# Nanobody design against a DUF2835 family protein

The target was a DUF2835 family protein from Gammaproteobacteria, or possibly one domain of it. The site was a largely helical surface with an adjoining loop.

Target sequence: MSNPGPAVSSIDVRLSIPAQEYLRLYQSGVANVSAVAVDGRRVQFPSRALRPFVTHQGVVGMFRLYLDEDNRLVNLVRV

Starting nanobody (VHH): QVQLQESGGGLVQAGGSLRLSCAASGSITNILAMTWYRQAPGKQREWVATMMSFGGTDYASSVEGRFTLSRDNAKNTVYLQMNSLKPEDTAVYYCNLDTHTDDYWGQGTQVTVSS

All structures and binding outcomes here came from computer prediction, not experiment. Each change was made to the running best and compared with it. Numbering runs sequentially along each chain, without an antibody scheme.

## Trial 1: p.Phe54Asn

Asparagine replaced Phe54 in CDR2 of the starting nanobody, which had no reliable pose on the target. The variant ranked lower and was dropped. Its placement was also uncertain, so contacts could not explain the result.

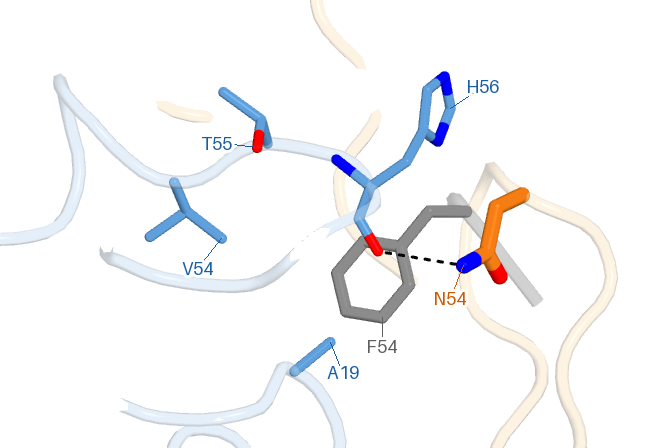
The p.Phe54Asn change near target Ala19, Val54, Thr55 and His56, with the old side chain gray, the new one orange and target residues blue. Throughout, dashed lines are the polar contacts of just the one model drawn; the description keeps to bonds found in a majority of the models.

## Trial 2: p.Asp102Lys

Binder Asp102 in CDR3, whose contacts were likewise unknown, became lysine. This was predicted to improve binding and became the running best. Lys102 only grazed target Arg51, which did not explain why reversing the charge helped.

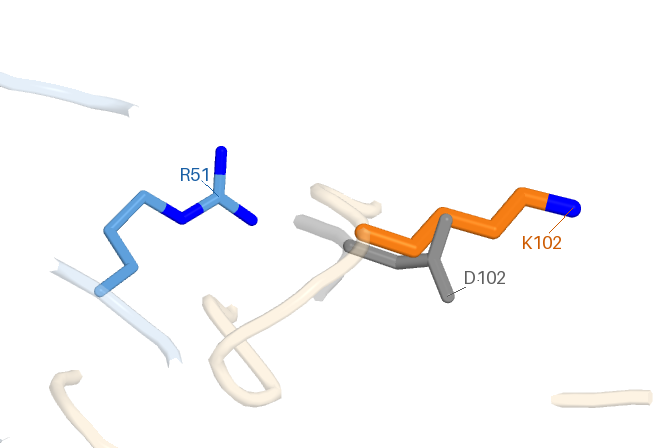
The p.Asp102Lys change beside target Arg51.

## Trial 3: p.Gly56Leu

Binder Gly56 in CDR2 had only brushed target Leu23. Leucine in its place brought a large predicted gain and was kept. Leu56 packed against target Ala19, Gln20 and Leu23, probably covering a mostly nonpolar patch that glycine left open. Binder Leu32 and His100 also gained packing, and framework Tyr37 formed a hydrogen bond to the backbone of target Tyr26, although the His100 backbone lost its bond to target Arg51.

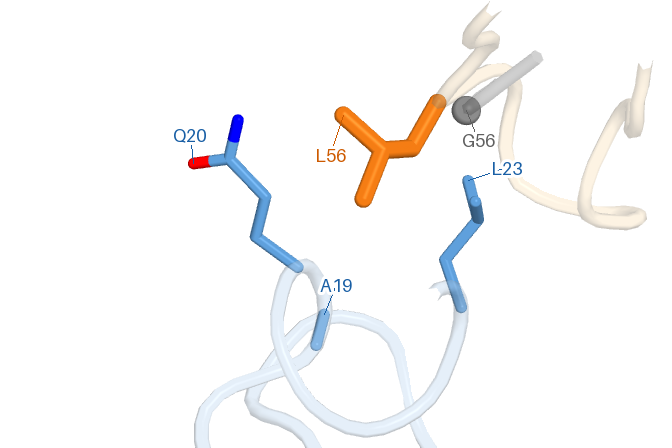
The p.Gly56Leu change with target Ala19, Gln20 and Leu23.

## Trial 4: p.Met52Phe

Binder Met52 in CDR2 lay against target Tyr22, Leu23 and Tyr26. Phenylalanine was predicted to weaken binding and was discarded. It touched the same residues, but binder Leu32 left target Tyr22, and binder Tyr37 and Thr101 lost hydrogen bonds. The rigid ring may have displaced its neighbors where flexible methionine fitted.

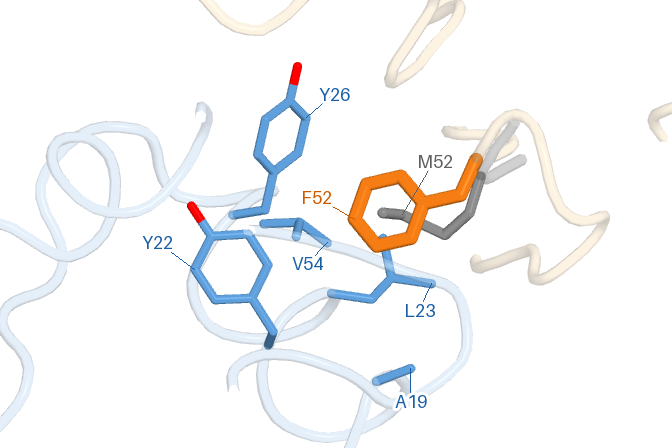
The p.Met52Phe change among target Ala19, Tyr22, Leu23, Tyr26 and Val54.

## Trial 5: p.Thr50Leu

Leucine replaced binder Thr50, a CDR2 residue resting on target Leu23 and Tyr26. The design ranked far lower and was set aside. Leu50 touched target Tyr26 and Gln27 instead, and the binder's Tyr37 and Thr101 hydrogen bonds disappeared. The longer side chain probably did not fit the space.

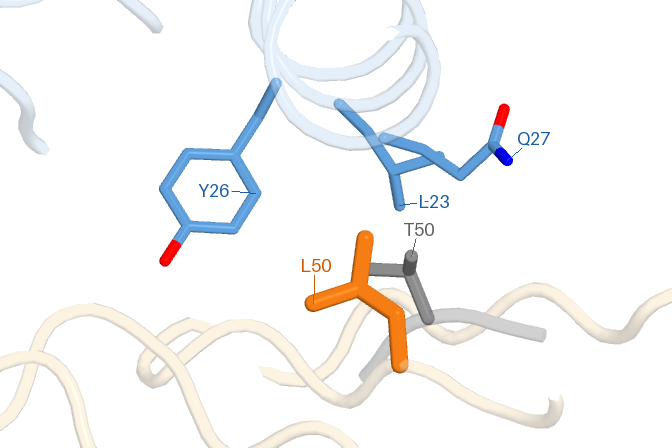
The p.Thr50Leu change with target Leu23, Tyr26 and Gln27.

## Trial 6: p.His100Tyr

Binder His100 in CDR3 hydrogen-bonded to the backbone of target Arg51 and packed against Arg51 and Val54. Tyrosine caused a large predicted loss, so histidine stayed. Tyr100 contacted target Arg51 and Pro52, but hydrogen-bonded only through its own backbone. Binder Leu32, Tyr37 and Met52 also lost contacts with target Tyr22 or Tyr26. The larger ring may have been poorly placed to bond to the target's main chain.

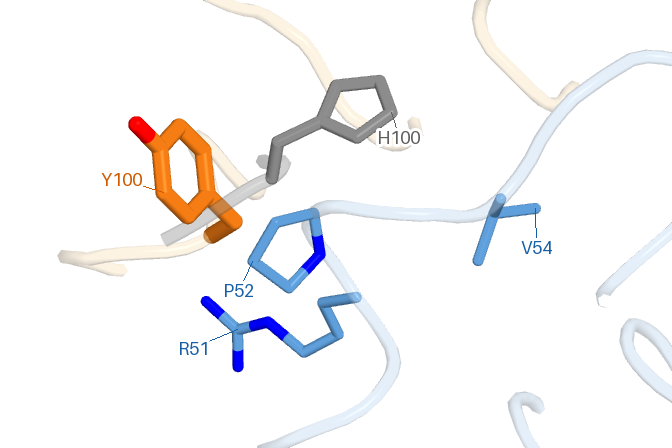
The p.His100Tyr change near target Arg51, Pro52 and Val54.

## Trial 7: p.His100Arg

The same histidine, seated against target Arg51 and Val54, became arginine. Predicted binding was about unchanged, and the running best stood. Arg100 hydrogen-bonded to the backbones of both those residues and packed on target Arg51 and Pro52. The contacts lost elsewhere matched those lost with tyrosine, suggesting that arginine's flexible reach to the target backbone made the difference.

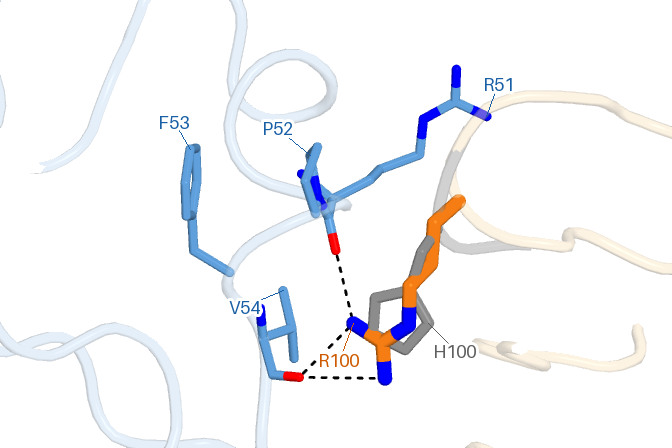
The p.His100Arg change with target Arg51, Pro52, Phe53 and Val54.

## Trial 8: p.Asp98Ser

Binder Asp98 in CDR3 formed a salt bridge with target Arg51, and both hydrogen-bonded to and packed against target Tyr26. With serine, the design was far less likely to bind, by the model, and was dropped. Ser98 kept only the hydrogen bond, while binder Tyr37 and Met52 also lost contacts with Tyr26. Removing the charge opposite Arg51 was a likely cause.

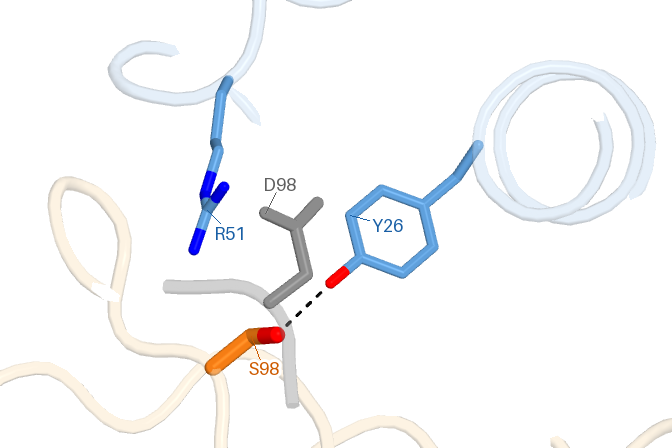
The p.Asp98Ser change with target Tyr26 and Arg51.

## Trial 9: p.Asp98Trp

Tryptophan replaced the same aspartate linking target Tyr26 and Arg51. It was predicted to impair binding severely and was not kept. Trp98 packed on both residues without a hydrogen bond or salt bridge, and binder Ala33 and Tyr37 lost their Tyr26 contacts. Bulk apparently could not replace the carboxylate's polar interactions.

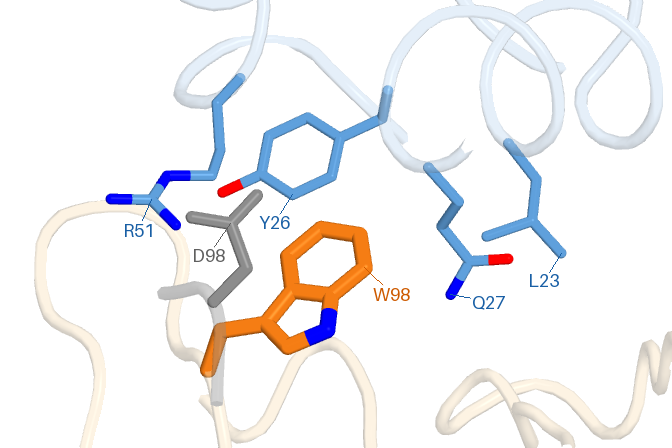
The p.Asp98Trp change among target Leu23, Tyr26, Gln27 and Arg51.

## Trial 10: p.Thr35Tyr

Binder Thr35 in CDR1, in slight contact with target Tyr26, became tyrosine. The variant ranked far lower and was discarded. It had no dependable pose, so crowding by the large ring was only a possible explanation.

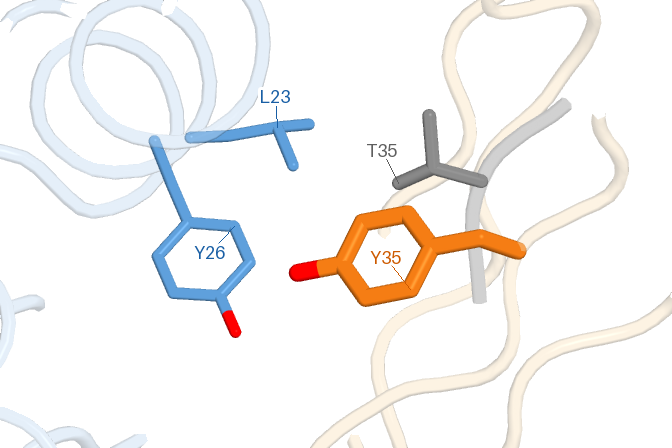
The p.Thr35Tyr change near target Leu23 and Tyr26.

## Trial 11: p.Leu32Val

Binder Leu32 in CDR1 packed against target Tyr22, Arg51 and Val54. Valine was predicted to strengthen binding and joined the running best. Val32 gave up the Tyr22 contact, while the backbones of binder Thr99 and His100 gained hydrogen bonds to target Arg51. His100 also shifted its packing from target Val54 to Pro52 and lost its bond to the Arg51 backbone. The shorter side chain may have let CDR3 settle around Arg51.

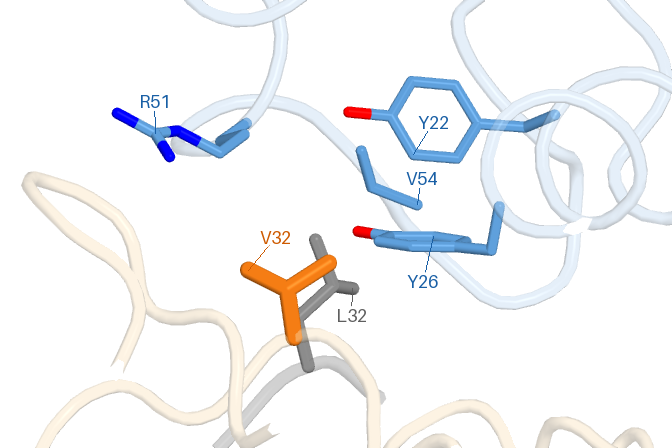
The p.Leu32Val change with target Tyr22, Tyr26, Arg51 and Val54.

## Trial 12: p.Asp103Glu

Binder Asp103 in CDR3, at the fringe of target Arg51, was lengthened to glutamate. The design ranked about level, so aspartate remained. Glu103 was equally peripheral, which probably limited its effect, although binder His100 lost its backbone bond to Arg51.

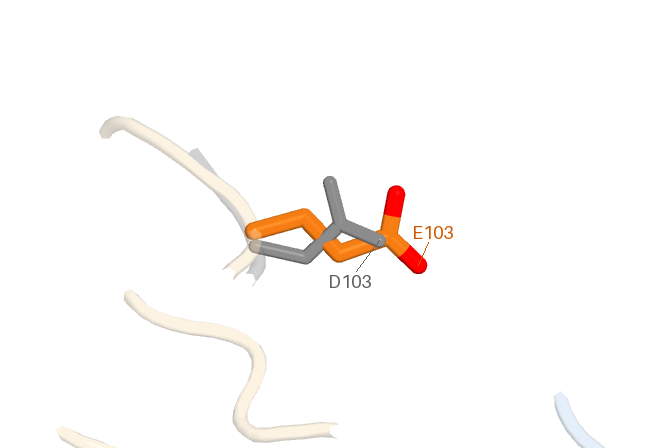
The p.Asp103Glu change, with no target residue close enough to draw.

## Trial 13: p.Thr50Val

Valine replaced binder Thr50, which lay on target Leu23 and Tyr26. The result was a predicted loss, and threonine stayed. The similarly sized Val50 made the same contacts, leaving the loss unexplained by packing. Since leucine also ranked lower, threonine's hydroxyl may have mattered as well as its size.

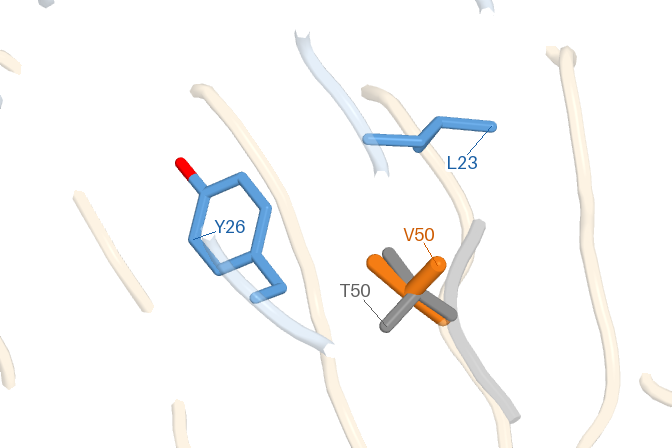
The p.Thr50Val change against target Leu23 and Tyr26.

## Trial 14: p.Asp98Ser

Serine was tried again, now alongside Val32, with binder Asp98 still linking target Tyr26 and Arg51. It was predicted to weaken binding, less sharply than before, and was dropped. Ser98 kept the hydrogen bond and packing with Tyr26 but lost the salt bridge, and binder His100 and Thr101 lost backbone bonds to Arg51. Binder Asp103 formed its own salt bridge with Arg51, perhaps partly compensating.

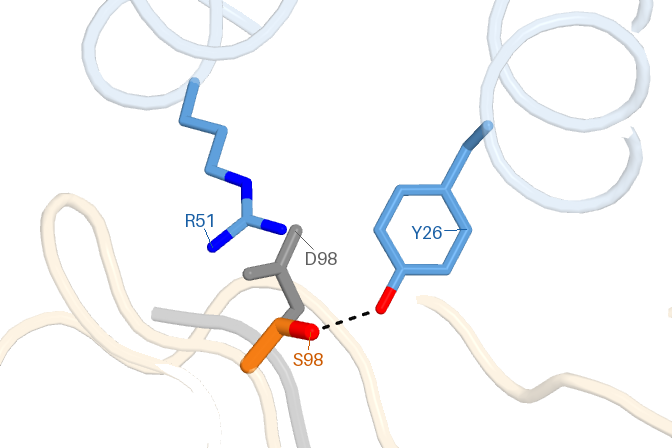
The p.Asp98Ser change in the Val32 design, with target Tyr26 and Arg51.

## Trial 15: p.Leu56Met

Binder Leu56, covering target Ala19, Gln20 and Leu23, became methionine. Predicted binding hardly moved, and leucine was retained. Met56 covered the same residues, suggesting that either hydrophobic side chain suited the patch.

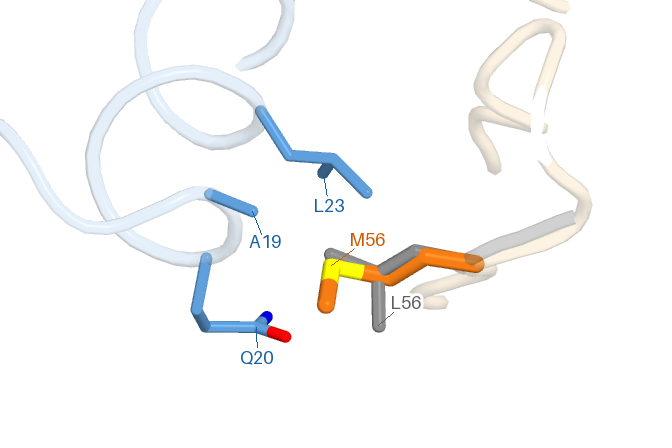
The p.Leu56Met change with target Ala19, Gln20 and Leu23.

## Trial 16: p.Leu56Asp

Aspartate replaced that leucine over target Ala19, Gln20 and Leu23. This was predicted to impair binding and was not adopted. Asp56 only skimmed those residues and target His56. Binder Phe54 lost packing on target Ala19, and binder Asp58 and Thr99 lost hydrogen bonds. Like glycine, the short, charged side chain probably left the patch poorly covered.

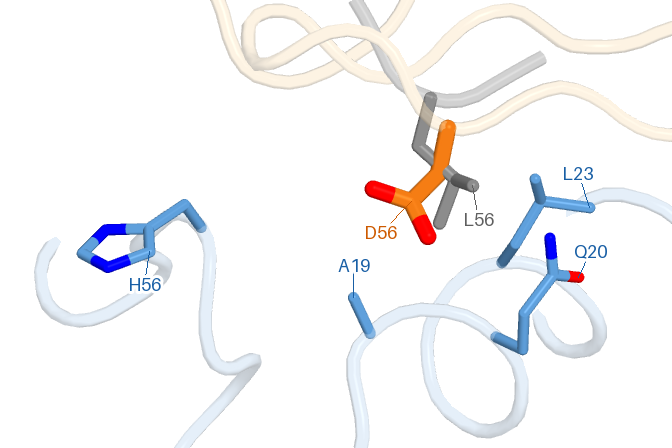
The p.Leu56Asp change near target Ala19, Gln20, Leu23 and His56.

## The final design

The best design carried p.Leu32Val + p.Gly56Leu + p.Asp102Lys. It ranked far higher than the start and had a confidently predicted interface.

Final sequence: QVQLQESGGGLVQAGGSLRLSCAASGSITNIVAMTWYRQAPGKQREWVATMMSFGLTDYASSVEGRFTLSRDNAKNTVYLQMNSLKPEDTAVYYCNLDTHTKDYWGQGTQVTVSS

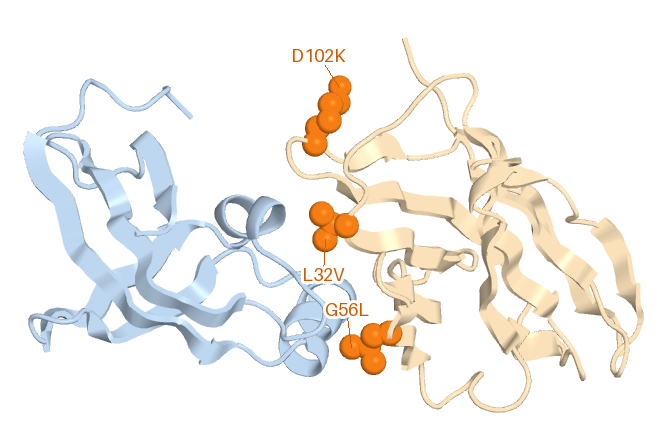
The whole final complex, with the target pale blue, the binder pale orange and side chains differing from the start as orange spheres.

## What this target wants from a binder

The predictions favored close, largely hydrophobic CDR2 packing around target Ala19, Tyr22, Leu23 and Tyr26. That meant leucine or methionine at binder position 56, flexible methionine at 52 and small, polar threonine at 50. Binder Phe54 covered target Ala19, Thr55 and His56. Binder Ala33, Tyr37, Trp47 and Asp58 also made contacts but were never varied.

They also favored polar partners for target Arg51. Binder Asp98 paired with its charge while bonding to target Tyr26, and the backbone of binder residues 99 to 101 supplied hydrogen bonds. Histidine or arginine suited binder position 100, and compact valine suited 32. Lysine was preferred to aspartate at 102, for unclear reasons.

The changes to avoid, by these predictions, were added bulk at binder positions 35 and 50, valine at 50, an aromatic ring at 52, asparagine at 54, glycine or aspartate at 56, loss of the carboxylate at 98, and tyrosine at 100.